# Fitting a helical minibinder to a Pyrococcus furiosus nucleotidyltransferase

This site on a nucleotidyltransferase from Pyrococcus furiosus mixes greasy leucine, isoleucine and methionine side chains with charged lysines and arginines. A binder must bury the first group without cutting the second off from water or a countercharge. Our starting point is an 86-residue helical minibinder.

Target: MGEIRELLGGELFEMYERAFREYHYYFDTTNYIVLNVYNFNDHGSIHVLLTTRRALELLRILKKFGIQTTAEKLGKPFRWSKFIVAFGALFHDIGNMIHRSPHYQFSVFLAEPIIEKLVSEFEKEDSLLLKALTLSAIYTHDEAVPCTTIEGSLVTMADGCDMEEGRSRLVHKKDKVDIHAGFGPRHMKKLKCLKILNFLSHSPIWKLYGGHAFDNSNFMHTT

Starting binder: SSDLPILALAVLALILEDVEEDLDFDDGDPDDDEFYDEFEEEMEQVFENLEEAADEMDDEEGKKIIKSILKRLRKELKELMDRRRR

Co-folded model of the target and the binder:
Amino acid sequence: MGEIRELLGGELFEMYERAFREYHYYFDTTNYIVLNVYNFNDHGSIHVLLTTRRALELLRILKKFGIQTTAEKLGKPFRWSKFIVAFGALFHDIGNMIHRSPHYQFSVFLAEPIIEKLVSEFEKEDSLLLKALTLSAIYTHDEAVPCTTIEGSLVTMADGCDMEEGRSRLVHKKDKVDIHAGFGPRHMKKLKCLKILNFLSHSPIWKLYGGHAFDNSNFMHTT
Amino acid sequence: SSDLPILALAVLALILEDVEEDLDFDDGDPDDDEFYDEFEEEMEQVFENLEEAADEMDDEEGKKIIKSILKRLRKELKELMDRRRR
């Protein structure tokens, strides 16, 4: 939470923390179903917080590079990108409470009234656009749906890239030789993420998926 | 499509920051030498892949930005590896 506060700033962090506490039961229910019904990795409140932090860290790095976000390209302030990333990450997986396939549609359905309320507290003008951009980030977080915004892409990458390993695990480095290599040191998770990125950056499938996998005419029809 | 190299660069930069932070707390454990060797190799491979992707871009301004960022990240990786060896 402290790192998320630093990345978001005081007012937006207070909104995020309140929403996290108000809806924490959704994340716990989602995690129960994912672990026990689907036999997948952890998707609980820790995953949500780590995904949020990583997406905001990526957003900070893009700002450092001088790269405009989708909200900024639309003439909106950078604080919109923070909102989209934070609440996109917070609610991206809650649709698993309904069904895994297609959980991204169910996430949007469940989150829509929540995002409407949050947007009305955050922005007085153009609130429909901010809501749409935030729901888009939730919808496109799954690799099955191509991202149409930079903010949505950051949530997708943060969700797919497991760089989680707190400093609290450093004391157990030397005892990790058994079958728990998957719990591994921070180094092992960083290499896994980097190897995935290496594969994706060179793969013919990534070039097709990232640039040409789906017809962009669906995107252009909205304008 | 032109956004994928930029997004990949952001992930690489974040990984570099995380490893640099790890190095600040590293006690020189010999088991870590294999990690740093493999890390350097994987980073160099992704840099090479992104350089190739940038060369294929039609957007000259975007290509220039990506290559500038790649140059910065390669320098940061070199400095990180040099710190590890001390």
């Amino acid at each position: 939470m402290g790192e998320i506060r630093e990345l978001l700033g005081g007012e937006l962090f207070e909104m995020y923390e309140r929403a996290f506490r108000e809806y924490h039961y959704y994340f716990d229910t989602t995690n129960y179903i994912v672990l026990n019904v689907y036999n997948f990795n952890d998707h609980g409140s820790i995953h949500v917080l780590l995904t949020t932090r990583r997406a905001l860290e990526l957003l900070r790095i893009l700002k450092k590079f001088g790269i405009q976000t989708t909200a900024e390209k639309l003439g909106k302030p950078f604080r919109w990108s923070k909102f989209i990333v934070a609440f996109g990450a917070l609610f991206h997986d809650i649709g698993n409470m309904i069904h895994r396939s297609p959980h991204y549609q169910f996430s949007v359905f469940l989150a829509e009234p929540i995002i409407e309320k949050l947007v009305s507290e955050f922005e007085k003008e153009d609130s429909l656009l901010l809501k749409a951009l935030t729901l888009s980030a939730i919808y496109t977080h799954d690799e099955a749906v191509p991202c149409t915004t930079i903010e949505g892409s950051l949530v997708t990458m943060a969700d797919g890239c497991d760089m989680e390993e707190g400093r609290s695990r450093l004391v157990h480095k030397k005892d990790k030789v058994d079958i728990h290599a998957g719990f591994g040191p921070r180094h092992m998770k960083k290499l896994k993420c980097l190897k995935i990125l290496n594969f994706l950056s060179h793969s013919p499938i990534w070039k097709l998926y990232g640039g040409h996998a789906f017809d962009n005419s669906n995107f252009m029809h909205t304008t | 499509s032109s956004d994928l190299p930029i997004l990949a660069l952001a992930v690489l930069a974040l990984i570099l920051e995380d490893v640099e932070e790890d190095l600040d707390f590293d006690d020189g454990d010999p088991d870590d030498d294999e990690f740093y060797d493999e890390f350097e190799e994987e980073m160099e491979q992704v840099f090479e892949n992104l350089e190739e992707a940038a060369d294929e871009m039609d957007d000259e301004e975007g290509k220039k930005i990506i290559k500038s960022i790649l140059k910065r990240l390669r320098k940061e990786l070199k400095e990180l590896m040099d710190r590890r060896r001390r």

All structures and binding outcomes here are computed predictions, not laboratory measurements. Each variant is built on and compared with the working design, the best sequence so far. Mutated positions always belong to the binder.

## Variant 1

With D to E at position 22 and F to Y at position 35, affinity is estimated to be close to that of the starting design. E22 keeps the salt bridges to target R186 and K190. Y35 still lies against target H187 and L191 and adds F183, while binder V19 loses target K190. Both mutations largely conserve the chemistry, and neither is kept.

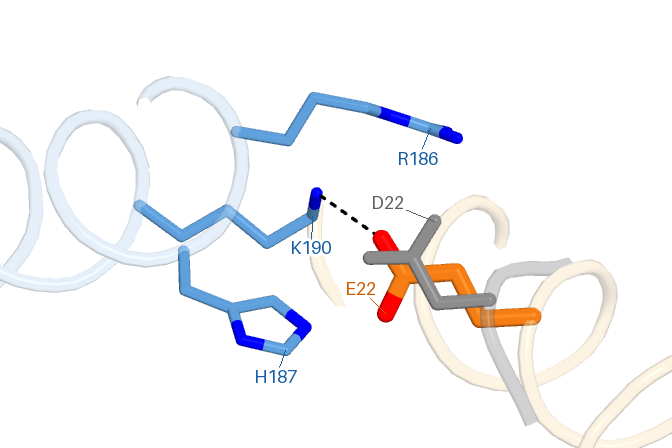
D to E at position 22 near target R186, H187 and K190, with the old side chain gray, the new one orange and the target blue. Here and below, any dashes link polar atoms that lie close in one sampled model; the text follows the consensus of the predictions, so the two can differ.

## Variant 2

The sequence containing E to D at position 17 and E to Y at position 52 is predicted to bind more loosely and is dropped. E17 forms a salt bridge with target R60, whereas D17 finds no lasting partner. Position 52 has none either way. Aspartate, one methylene shorter, probably lacks the necessary reach.

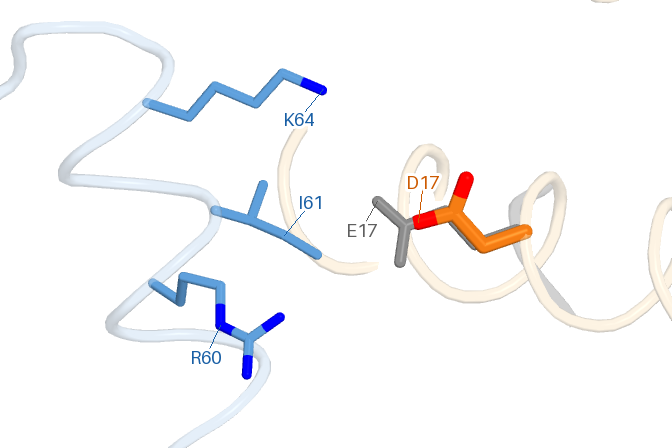
E to D at position 17, with target R60, I61 and K64.

## Variant 3

L to V at position 14 and N to T at position 49 are flagged for a predicted affinity loss and discarded. L14 rests against target E57, L58 and I61; the smaller valine meets only R54 and E57. T49 gives up asparagine's hydrogen bonds to target N198, S201 and H202, and the binder moves. Lost packing, lost hydrogen bonds or both could be responsible.

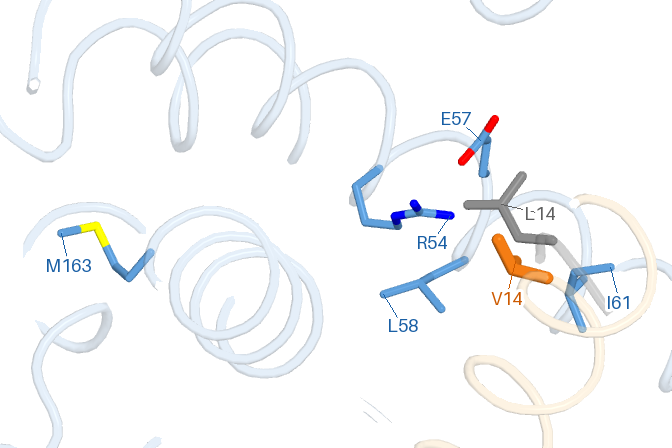
L to V at position 14, with target R54, E57, L58, I61 and M163.

## Variant 4

The variant with Y to L at position 36 and R to K at position 72 is expected to keep the working design's affinity and is not adopted. Y36 only grazes target H187, R72 sits near the like-charged target K64, and neither replacement holds a contact. Both positions seem peripheral, although the binder shifts and loses some packing elsewhere.

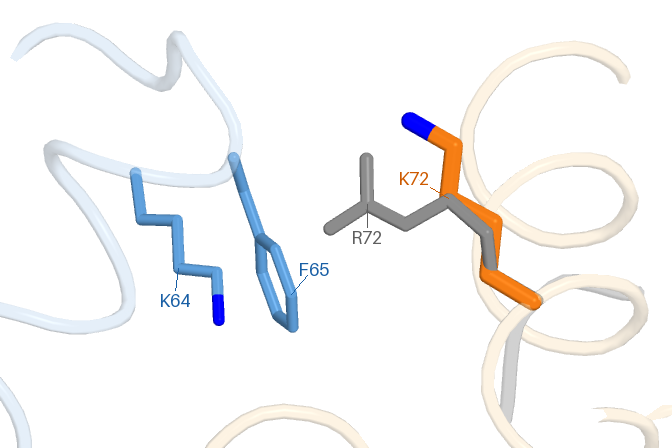
R to K at position 72, with target K64 and F65.

## Variant 5

Relative to the working design, L to I at position 7 with E to T at position 44 is predicted to bind better. I7 retains target S153 and M157 and adds L154, so its branched shape may suit this largely nonpolar patch. Position 44 stays off the interface. Elsewhere, binder A8 gains target W206 and binder F35 gains target F183, while binder V19 loses its contact. Both mutations enter the working design.

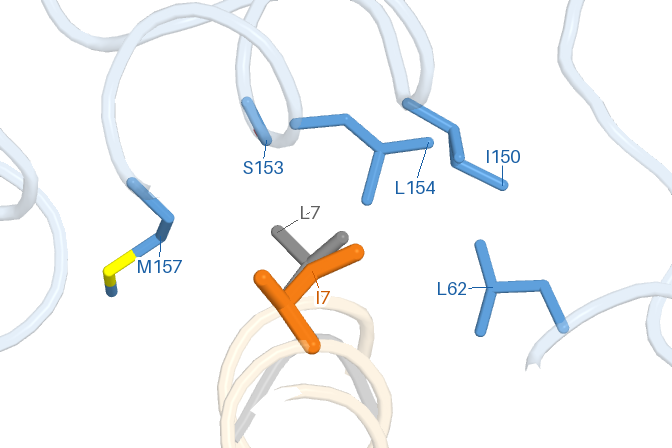
L to I at position 7, with target L62, I150, S153, L154 and M157.

## Variant 6

With D to E at positions 27 and 31, estimated affinity stays near that of the working design, which stands. D27 brushes target K173, and D31 brushes target I179 and G182. The glutamates lose these faint contacts, which apparently matter little.

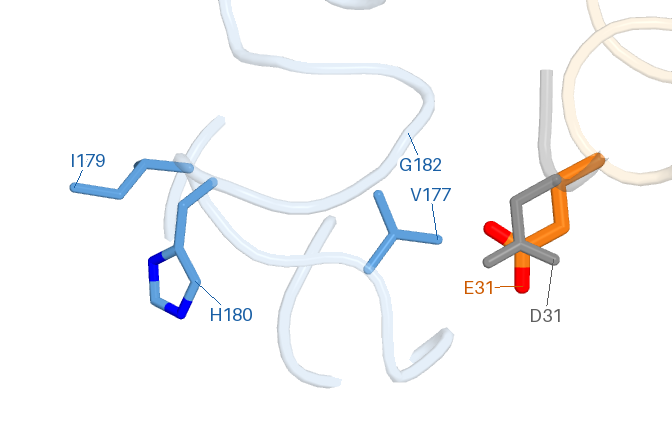
D to E at position 31, with target V177, I179, H180 and G182.

## Variant 7

The sequence containing I to L at position 6, L to Y at 14, F to W at 35 and E to R at 42 is predicted to bind far more loosely and is dropped. The binder docks differently. L6 keeps target I67, but Y14 loses target M163, and W35 leaves target F183, H187 and L191. R42 abandons glutamate's contacts with target L194, K195 and N198. Bulkier rings and a positive charge near target K195 are plausible but inseparable causes.

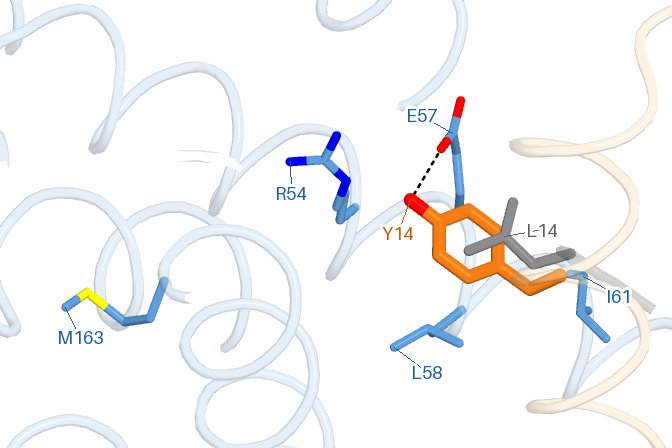
L to Y at position 14, with target R54, E57, L58, I61 and M163.

## Variant 8

L to F at position 14, E to K at 38 and E to R at 42 are flagged for a large predicted affinity loss and discarded. No reliable bound structure emerges, so we can reason only from the old contacts. E38 forms a salt bridge with target K195, and E42 lies against that same lysine. Making both positive probably brings repulsion, while phenylalanine may crowd the space L14 fills.

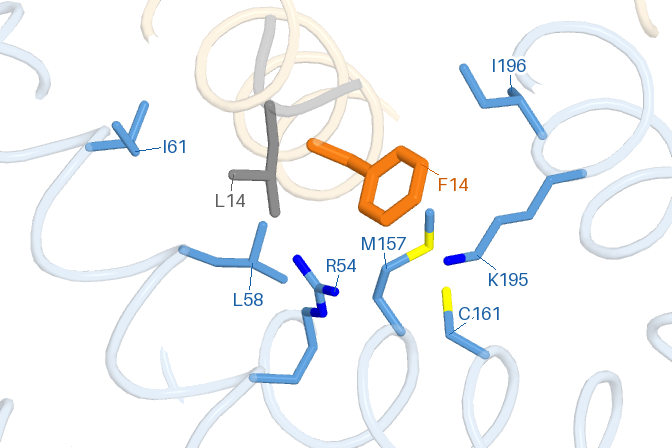
L to F at position 14, with target residues including L58, I61 and M157.

## Variant 9

The variant with E to Q at position 17, E to M at 21 and D to L at 22 is expected to lose much affinity and is not kept. Q17 gives up the salt bridge to target R60 and just skims I61. L22 touches target R186, K189 and K190 but cannot pair with their charges as aspartate can. Position 21 has no regular partner before or after. The binder shifts, plausibly because the acids help hold its first helix in place.

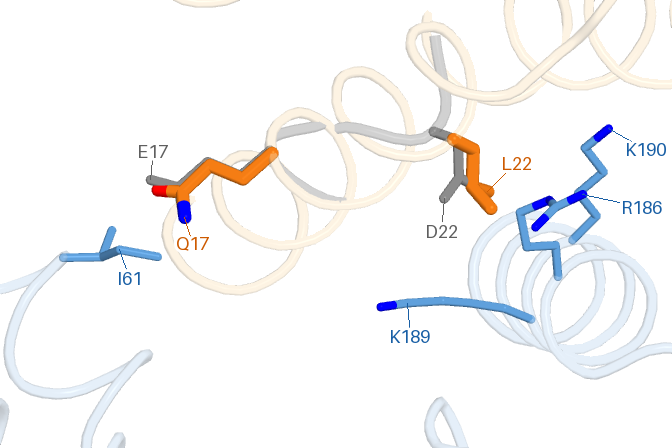
D to L at position 22 and E to Q at 17, with the old binder overlaid on the new pose beside target I61, R186, K189 and K190.

## Variant 10

Relative to the working design, A to L at position 13 with Q to Y at position 45 is predicted to bind far worse and is set aside. L13 adds target F65 to alanine's contact with I61, and Y45 trades target N198 and H202 for S201. The binder moves, and its L12, L14 and I15 lose target L197, M163 and L194 respectively, while finding other partners. Either larger side chain may disturb the fit.

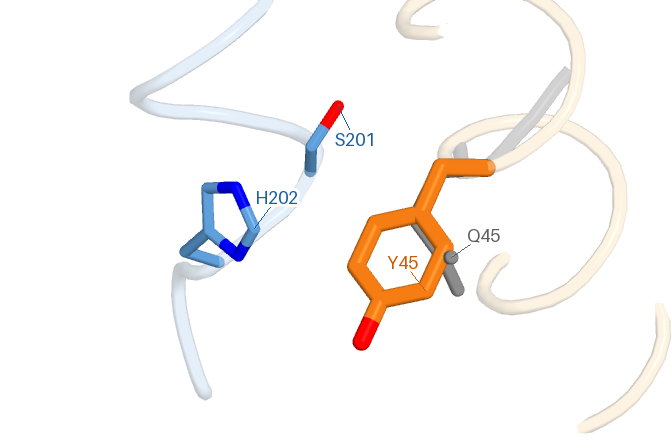
Q to Y at position 45, with the old binder overlaid on the new pose beside target S201 and H202.

## Variant 11

With D to T at position 3, L to A at 12 and E to Y at 42, estimated affinity is about level with the working design, which remains. T3 leaves target I150, A12 loses target L197, and Y42 keeps only target L194. Binder E38 also loses its bridge to target K195. New contacts in the shifted complex, including a salt bridge from binder E17 to target K64, may compensate. An acid at 42 thus appears dispensable here.

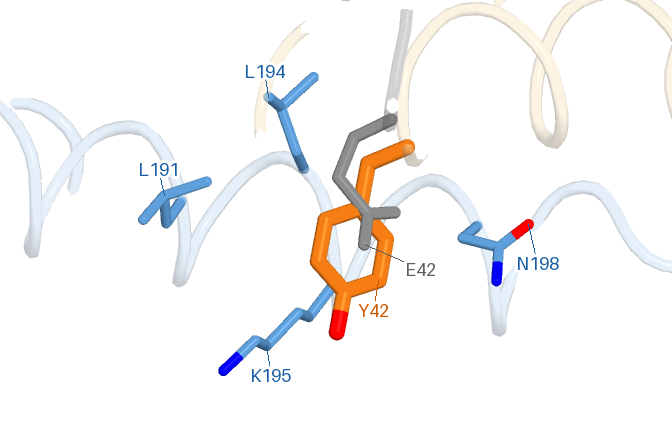
E to Y at position 42, with target L191, L194, K195 and N198.

## Variant 12

The sequence containing A to F at position 10, E to V at 17 and F to Y at 39 is predicted to bind far more loosely and is dropped. The complex cannot be modelled with confidence. A10 sits against target L62, perhaps without room for a ring. Valine cannot replace the salt bridge to target R60, and tyrosine adds a hydroxyl where F39 meets the nonpolar target L194. Any of these could contribute.

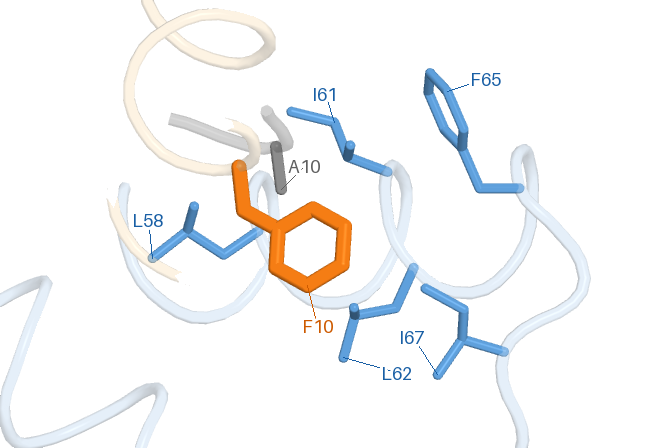
A to F at position 10, with target L58, I61, L62, F65 and I67.

## Variant 13

D to F at position 31 and D to L at position 32 are flagged as making little predicted difference and are not kept. F31 replaces faint contacts with packing against target L170, F183, H187 and L191. L32 exchanges a salt bridge to target K173 for contacts with H187 and K190. However, the binder shifts and its first helix swaps partners, so gains and losses may cancel.

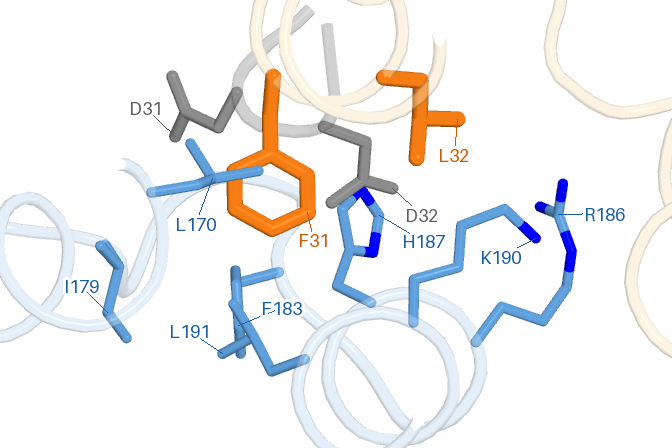
D to F at position 31 and D to L at 32, with target residues including L170, F183, H187, K190 and L191.

## Variant 14

The variant with I to Y at position 6, D to E at 22 and R to N at 72 is expected to gain affinity, and it becomes the working design. Y6 keeps target I67. E22 retains the salt bridges to target R186 and K190 and adds a hydrogen bond to H187. N72 loses contact with target F65 but removes a positive charge from a basic neighbourhood. E22 also appears in variant 1 without a predicted gain, so we cannot credit it alone.

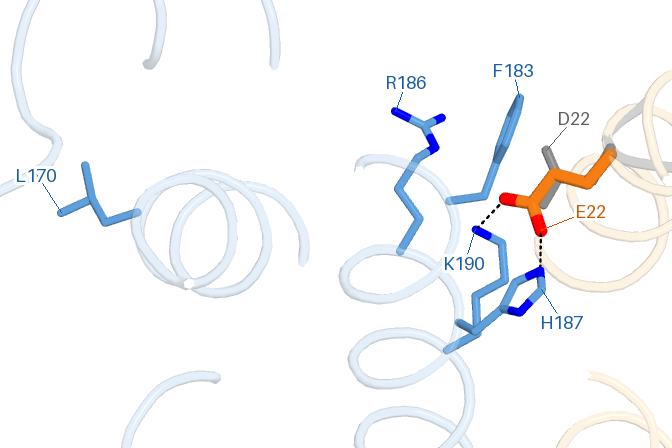
D to E at position 22, with target L170, F183, R186, H187 and K190.

## Variant 15

Relative to the working design, A to I at position 8, E to P at 34, E to D at 42 and A to R at 53 are together predicted to bind better, and all are kept. I8 trades alanine's contact with target W206 for L197, L200 and S201, a mostly greasy surface. D42 keeps target L194 and gives up the hydrogen bond to N198, but forms a salt bridge with K195.

The other two positions join the interface. P34 meets target F183, while R53 hydrogen bonds to the backbone of target S201 and lies against S203 and W206. The broader coverage may explain the gain, though no mutation is isolated.

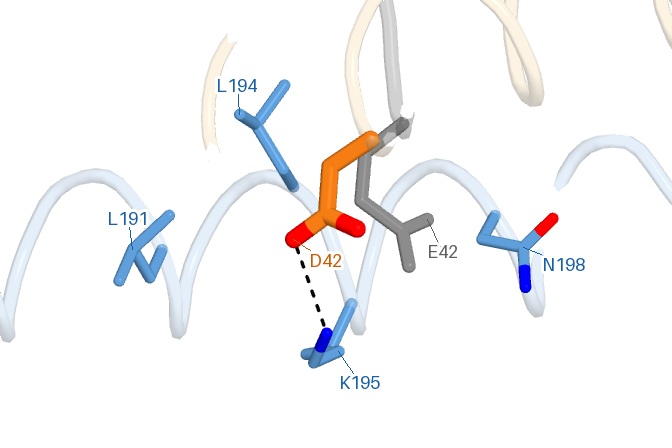
E to D at position 42, with target L191, L194, K195 and N198.

## What the target wants

The best design overall is variant 15, which also carries the mutations of variants 5 and 14. It is predicted to bind far better than the start, with a confidently modelled interface.

Final binder: SSDLPYIILAVLALILEDVEEELDFDDGDPDDDPFYDEFEEDMTQVFENLEERADEMDDEEGKKIIKSILKNLRKELKELMDRRRR

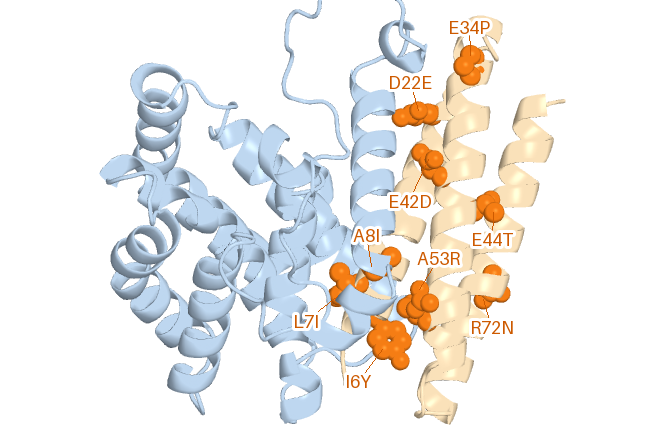
The final complex, with the target pale blue, the binder pale orange and side chains that differ from the start as orange spheres.

The predictions favor a first helix with an aliphatic face: binder I7, I8, V11, L14 and I15 cover target L58, I61, L154, M157, M163, L194 and L197, with small alanines at 10 and 13. They favor acids alongside it, with binder E17 reaching target R60 and binder E22 reaching target R186 and K190.

On the second helix, the favored design sets binder F35 and F39 against target F183, L191 and L194, and binder E38 and D42 against target K195. Binder N49 and R53 supply hydrogen bonds around target S201.

The predictions disfavor shortening or neutralizing E17, placing a greasy residue at 22, introducing positive charges at 38 and 42, enlarging 10 or 13, and replacing L14 with valine or an aromatic. Each warning comes from variants with several mutations, so each remains an inference.